# Redesigning a nanobody against 1,4-dihydroxy-2-naphthoyl-CoA hydrolase

The target was 1,4-dihydroxy-2-naphthoyl-CoA hydrolase from Prochlorococcus marinus.

Target sequence: MQSKTLQNWLHLQRIVRFGDTDAAGVIHFHQLLRWSHEAWEESLDRYGLKAVDVFPSSLGISTSTSVALPIVHCEADFFLPIGIGDKLNVQLVPVRLNIGSFEVQFTFQRREQNVAVALVRHRSIDSDSRRLCDLPEGIDRWLEASSLHRGVSAI

Starting nanobody, numbered sequentially rather than by an antibody scheme: EVQLVESGGGLVQPGGSLTLSCAASGFTISSAKVAWYRQAPGKKRELVAGITSRGLTVYMDSVKGRFTISRDNAKNSVYLQMNSLRAEDTAVYYCAAGNRRSIGFSYWGQGTLVTVSS

Folding the sequences together gives this model.
């Protein structure tokens, strides 16, 4: 059986660069949150959701959504030091919380070792009314497709 | 004085189960990140499982589905339930705790030996 990668939008790589560190070469927890948000955006892109269709544009460019996805909670923790030149595998585990919110757990691995974890929670609001609303259809599909991460099977 | 005391280690047959406990004194575990590390003779210490103060967990790949880390803030303790044990799980297991905003862990236990052999 030829192996194919299901849900490749949930597995990303990142190389730690000098610009990711402070003057002493130390990675702060806020860096994990920045990397997490970037990984989420990349995951959407790899799944097939264009940024212009998911996020509001400040340029007034036409978009297919009136829904904003503000972050309402985030957390991050280090378990092992992360240094310049480390190659990190980032695994995303998205979880729907309800019809209008979801969260994503981000696990950062260097080789076989978990070095850090982060969690980011989003809630959808209607951009015009500022009222809570259902998740955009694209996000809803991304969450559903991501919940089928049992690996390759004979389907 | 801050102390982490591991218990629950011992000799067990392959496929068996053990529960490790890590009791904290001198500080409150509820605001800490806690992890279990293990070290076999001649090998590097490795992260087995971790839990954040809010309950988010991570596991090394070889123990996923077999081990479960949990926290009981009322007992100021963290546990590692180890099921389906294998010979490769033989090691000294260490509990570690740290401030959730720090890199690394400030407090370490003395370790408890787990031996898996037929």
């Amino acid at each position: 059986m030829q192996s194919k990668t299901l849900q490749n939008w949930l597995h990303l790589q990142r190389i730690v660069r000098f610009g990711d560190t402070d003057a002493a070469g130390v990675i702060h927890f806020h860096q994990l949150l920045r990397w997490s948000h970037e990984a989420w955006e990349e995951s959407l892109d790899r799944y097939g959701l264009k940024a212009v269709d998911v996020f509001p544009s400040s340029l007034g460019i036409s978009t297919s959504t009136s829904v904003a996805l503000p972050i309402v909670h985030c957390e991050a923790d280090f378990f092992l030091p992360i240094g310049i030149g480390d190659k990190l595998n980032v695994q995303l585990v998205p979880v729907r919380l309800n019809i209008g919110s979801f969260e994503v757990q981000f696990t950062f691995q260097r080789r076989e070792q978990n070095v850090a974890v982060a969690l980011v929670r989003h809630r959808s609001i209607d951009s015009d009314s500022r009222r809570l609303c259902d998740l955009p259809e694209g996000i809803d599909r991304w969450l559903e497709a991501s919940s089928l991460h049992r690996g390759v099977s004979a389907i | 004085e801050v102390q982490l005391v591991e218990s629950g280690g011992g000799l067990v047959q392959p496929g068996g189960s053990l529960t490790l406990s890590c009791a904290a004194s001198g500080f409150t575990i509820s605001s800490a990140k806690v992890a279990w590390y293990r070290q076999a003779p001649g090998k590097k210490r490795e992260l087995v499982a971790g839990i954040t103060s809010r309950g988010l967990t991570v596991y090394m790949d070889s123990v996923k589905g077999r081990f479960t880390i949990s926290r009981d803030n009322a007992k100021n303790s963290v546990y590692l339930q180890m099921n389906s044990l294998r010979a490769e799980d033989t090691a000294v297991y260490y509990c570690a705790a740290g401030n959730r905003r720090s890199i690394g862990f400030s407090y370490w236990g003395q370790g408890t030996l787990v031996t898996v052999s037929s």

Every structure and outcome here came from comparing computed predictions, and none was measured.

Round 1. R101G/I103S, placed in the starting nanobody, shifted predicted binding strongly for the better. In the CDR3 loop, R101 had only grazed the target's F29, whereas G101 made a backbone hydrogen bond to target D77. S103 gave up isoleucine's packing on target F78, and the binder's K33 gained a salt bridge to D77. Glycine's flexibility may have let the loop settle against that strand, though neither swap was tested alone. The pair became the working design.

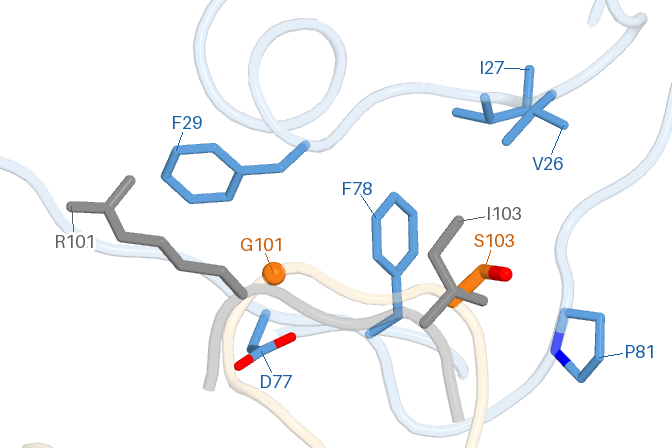
R101G/I103S near target F29, D77 and F78, with old side chains in gray, new ones in orange and target residues in blue. In every panel, a dashed line is a polar contact in that particular model; a bond that most other predictions lack is treated as absent in the text.

Round 2. K33H/A35F seemed to diminish predicted affinity sharply. K33 had held the salt bridge to target D77 and a hydrogen bond to the backbone of target F78, while A35 had brushed target F79. The variant could not be placed reliably, so its contacts were unknown. Histidine is shorter than lysine and mostly uncharged, and phenylalanine needs far more room than alanine, so either could have been responsible. Both were dropped.

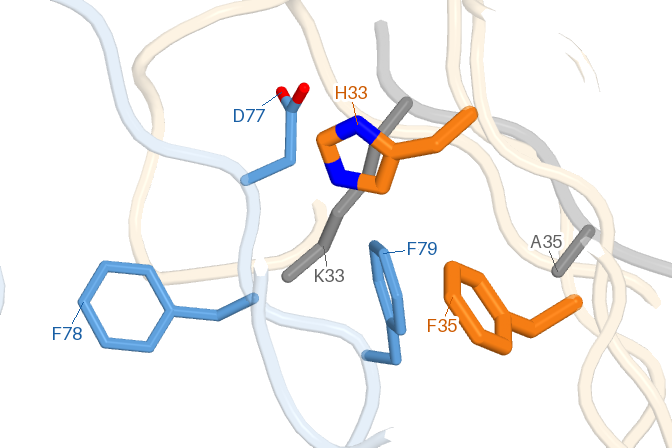
K33H/A35F with target D77, F78 and F79.

Round 3. When R100V/F105Y was applied, binding was expected to weaken. Valine, like the arginine before it, only skimmed target D77. Y105 kept phenylalanine's packing on target F79 and added a hydrogen bond to that residue's backbone, while the binder's R54 regained a salt bridge to target E75 that it had lost in round 1. These added contacts did not explain the decline, and the pair was set aside.

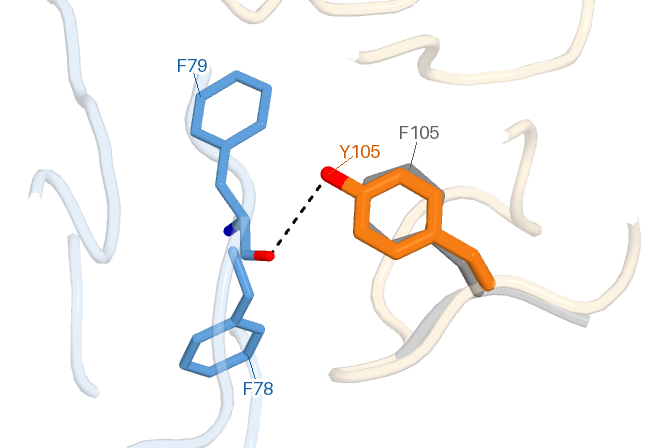
F105Y beside target F78 and F79.

Round 4. V58L, placed alone in the working design, shifted modelled binding unfavorably. In CDR2, leucine rested against the same target residues as valine: F79, N114 and V117. Its neighbors changed, however, with the binder's L56 losing target E75 and A118, and its L47 trading target N114 for L80. The longer side chain may have nudged the surrounding packing out of place. Valine stayed.

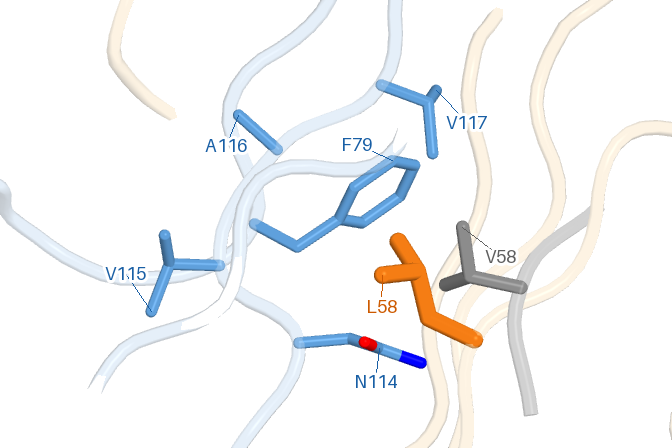
V58L among target F79, N114 and V117.

Round 5. V58Y/F105V appeared to cut computed affinity severely. V58 and F105 had both pressed against target F79, and no dependable binding arrangement emerged without them. Tyrosine might have crowded one side of that ring, or valine might have left another uncovered, but the effects could not be separated. Neither swap was kept.

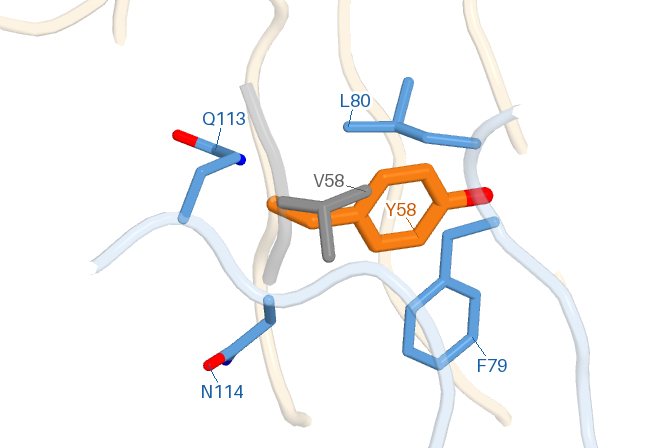
V58Y near target F79, L80 and N114, with the old binder laid onto the new pose.

Round 6. With K33V/I51V applied, the predicted grip on the target weakened greatly. V33 lay against target D77 and F79, but it could supply neither lysine's salt bridge nor its hydrogen bond to the target's F78 backbone. Position 51 stayed at the fringe of F79, and the binder's L56 lost target E75, V117 and A118. Removing lysine's charged tip seemed the likelier cause, in line with round 2, although it was never isolated. The working design stood.

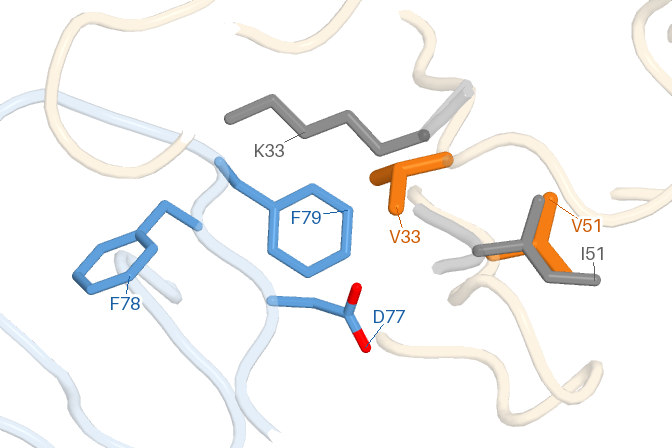
K33V/I51V with target D77, F78 and F79.

Round 7. L56I/V58L shifted predicted binding strongly for the worse. L56 had spread across target E75, V117, A118 and L119, next to the patch covered by V58. The new complex was too uncertain for its contacts to be read. Isoleucine branches closer to the backbone and may have fitted this surface poorly, but V58L had already been unfavorable alone. The pair was discarded.

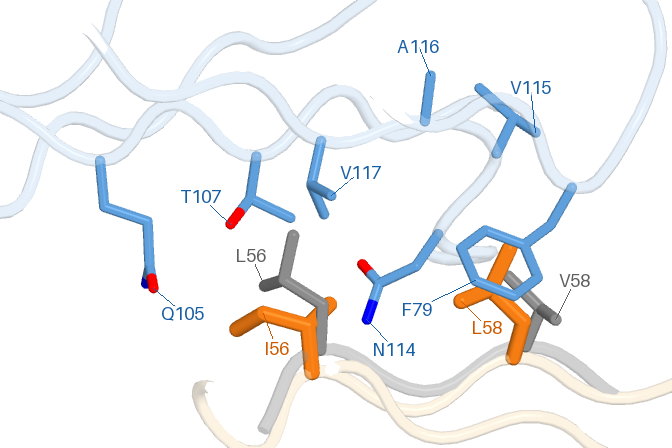
L56I/V58L near target F79, Q105 and V117, with the old binder superimposed on the new pose.

Round 8. V58L/S102K seemed to enhance predicted affinity slightly. L58 kept valine's contacts with target F79, N114 and V117 and also reached T107 and A116. K102, like serine, made only glancing contact with target D77 and F78. The contrast with round 4 suggested that lysine helped, and this time the binder's L56 kept its packing, but lysine's own contacts did not show why. Both swaps entered the working design.

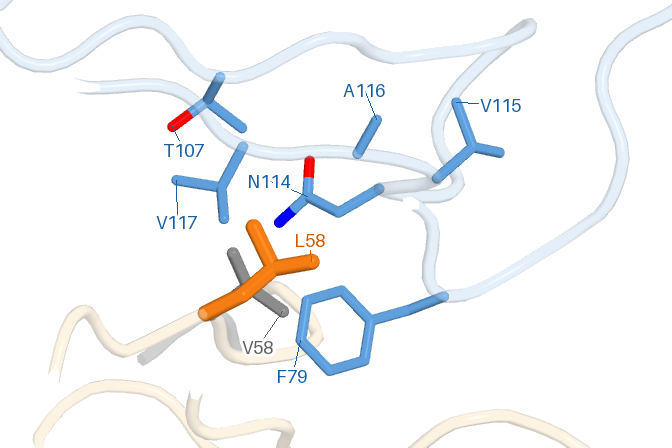
V58L among target F79, T107, N114, A116 and V117.

Round 9. When A32Y/R54N was applied, binding was expected to persist almost unchanged. Position 32 had no lasting contact with the target either way. R54 had touched target H73 and E75 and hydrogen-bonded to H73, whereas the shorter N54 bonded to E75, as did the binder's T52. Meanwhile, L56 lost target E75 and L119, and T57 lost a backbone hydrogen bond to target Q105. Gains and losses may have cancelled, and the swaps were not adopted.

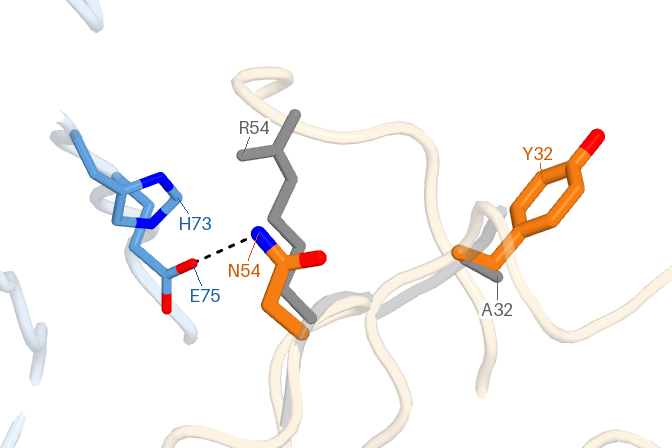
A32Y/R54N with target H73 and E75.

Round 10. G50F/G101V, placed in the working design, shifted computed binding very unfavorably. G50 had sat at the edge of target F79, and G101 had bonded through its backbone to target D77. No trustworthy placement was found afterward. Glycine allows close approaches and backbone shapes that larger residues cannot, so either swap could have disrupted the fit. Both glycines stayed.

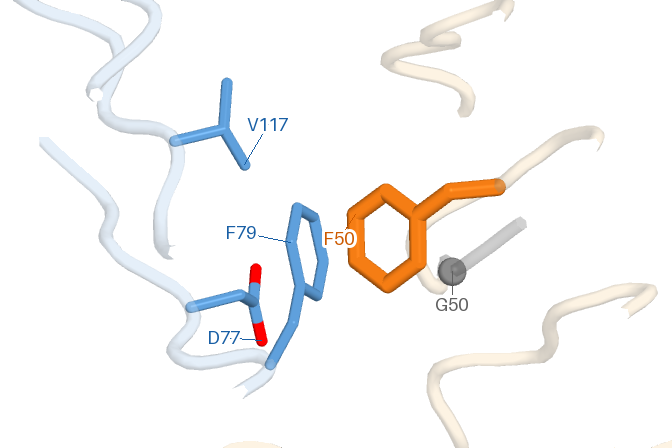
G50F near target D77, F79 and V117.

Round 11. R54G appeared to enhance modelled affinity. Removing the side chain ended the hydrogen bond to target H73 and left only faint contact with target E75, which instead bonded to the binder's T52. That bond had also appeared in round 9, but this time L56 held on to its target contacts. Glycine perhaps let CDR2 settle without disturbing nearby packing. The swap was carried forward.

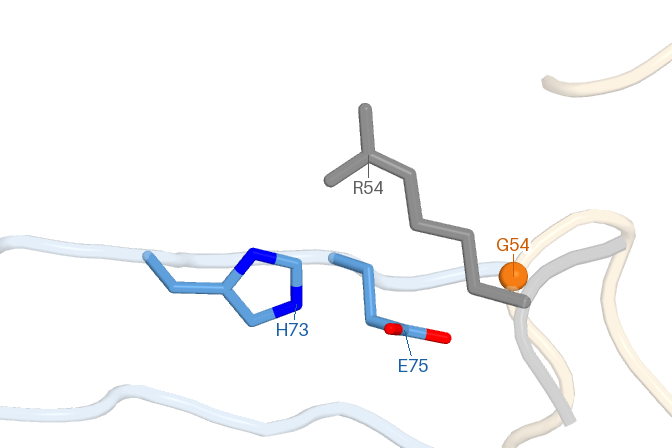
R54G beside target H73 and E75.

Round 12. Once I51Y/T57S was applied, predicted binding weakened sharply. Y51 stayed as marginal to target F79 as isoleucine had been, and S57 gained a backbone hydrogen bond to target Q105. Elsewhere, the binder's K33, L47 and L58 lost their packing on target F79, L80 and A116, respectively. Position 51 usually faces into a nanobody's core, so tyrosine may have distorted the binding surface from behind, though serine could also have contributed. Neither was retained.

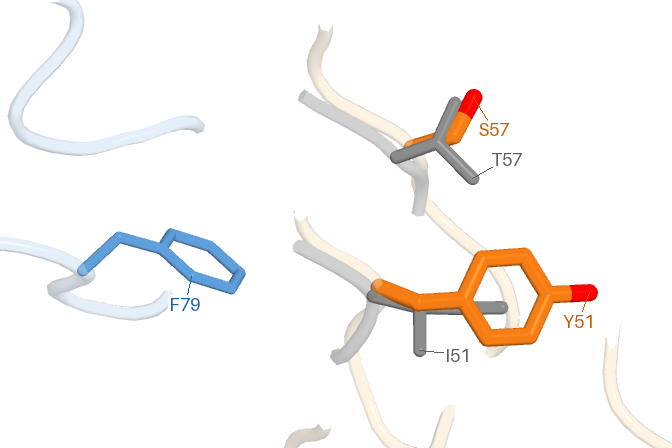
I51Y/T57S with target F79.

Round 13. Y59S/S103W left modelled binding about where it was. S59 preserved the hydrogen bond to target N114, which used the binder's backbone and so needed no particular side chain. S103 had by now come to rest on target F78, and tryptophan extended that contact to target V26, L80 and P81. The larger footprint brought the pair no clear benefit, for reasons the contacts did not reveal. The working design was unchanged.

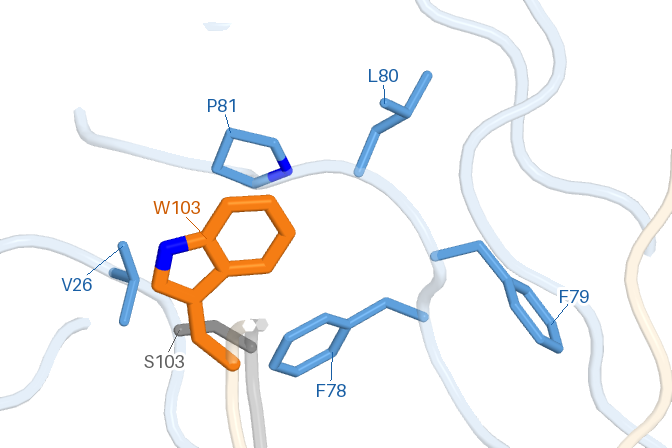
S103W among target V26, F78, L80 and P81.

Round 14. K102V/S103F seemed to diminish predicted affinity. Where lysine had made little contact, V102 nestled against target V26, F29 and F78, while F103 met V26 in place of F78. The whole binder shifted, and its K33 lost both the salt bridge to target D77 and its packing on target F79. A greasier CDR3 may have gained its contacts at the expense of more useful ones. The swaps were dropped.

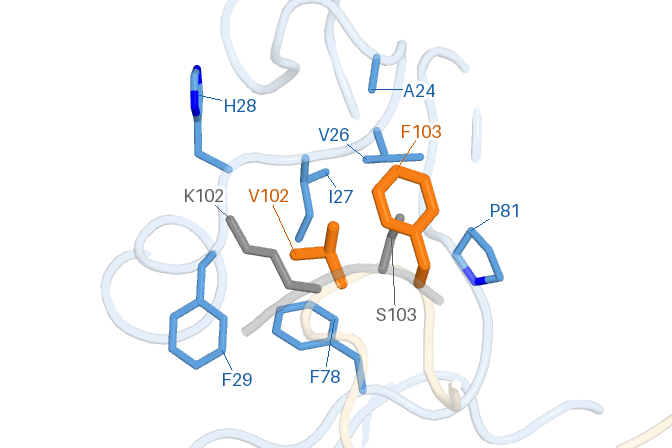
K102V/S103F near target V26, F29 and F78.

Round 15. When Y59N/K102F was applied, the hold on the target was predicted to weaken. N59 kept the backbone bond to target N114, and F102 only brushed target D77 and F78, as lysine had. The binder's K33, L47 and L58 lost packing on target D77, F79 and A116, respectively, and its D61 came close to target E112. Looser packing and repulsion between those acids could have explained the result. The pair was not kept.

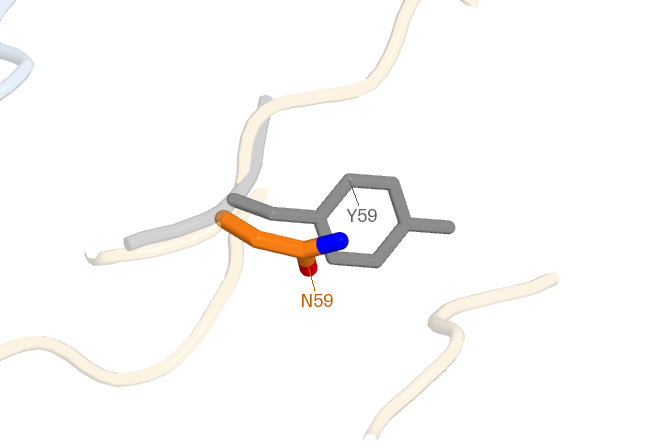
Y59N, with no target residue close enough to be drawn.

The best design overall was the one from round 11, carrying R54G/V58L/R101G/S102K/I103S. Its interface was modelled with confidence, and it was predicted to bind far better than the starting nanobody.

Final sequence: EVQLVESGGGLVQPGGSLTLSCAASGFTISSAKVAWYRQAPGKKRELVAGITSGGLTLYMDSVKGRFTISRDNAKNSVYLQMNSLRAEDTAVYYCAAGNRGKSGFSYWGQGTLVTVSS

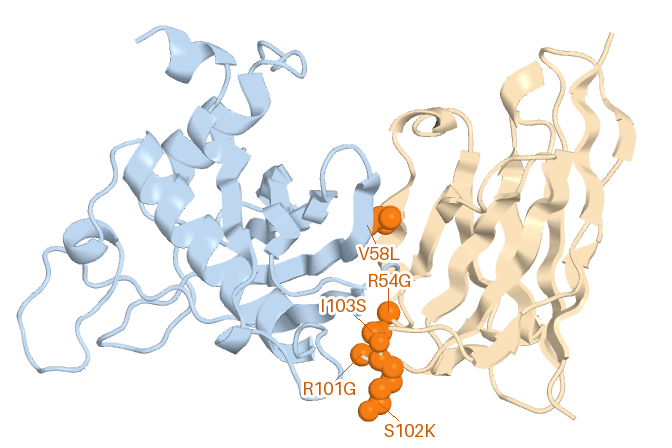
The final complex, with the target in pale blue, the binder in pale orange and side chains that differ from the start as orange spheres.

The predictions favored a binder that surrounded the target's F79 with K33, L47, T52, L58 and F105, and laid L56 across the target strand from V117 to L119. That meant leucine at 56, an aromatic ring at 105 (phenylalanine in the best design) and a modest aliphatic side chain at 58, where leucine edged out valine only alongside K102.

Polar contacts framed this patch. The long, positive K33 reached target D77 and the backbone of target F78, while the binder's Y37 bonded to the backbone of target F79. The binder's backbone at 59 and 101 bonded to target N114 and D77, respectively. Small residues were favored nearby: glycine at 54 on its own evidence, and glycine at 101 with serine at 103 as a pair.

The predictions disfavored variants that replaced K33, put bulky aromatics at binder positions 35, 50, 51 or 58, or made 102 hydrophobic, though each of those warnings came from paired swaps. Extra contacts alone were a poor guide, and the designs that advanced all held the salt bridge to target D77 while keeping target F79 well covered.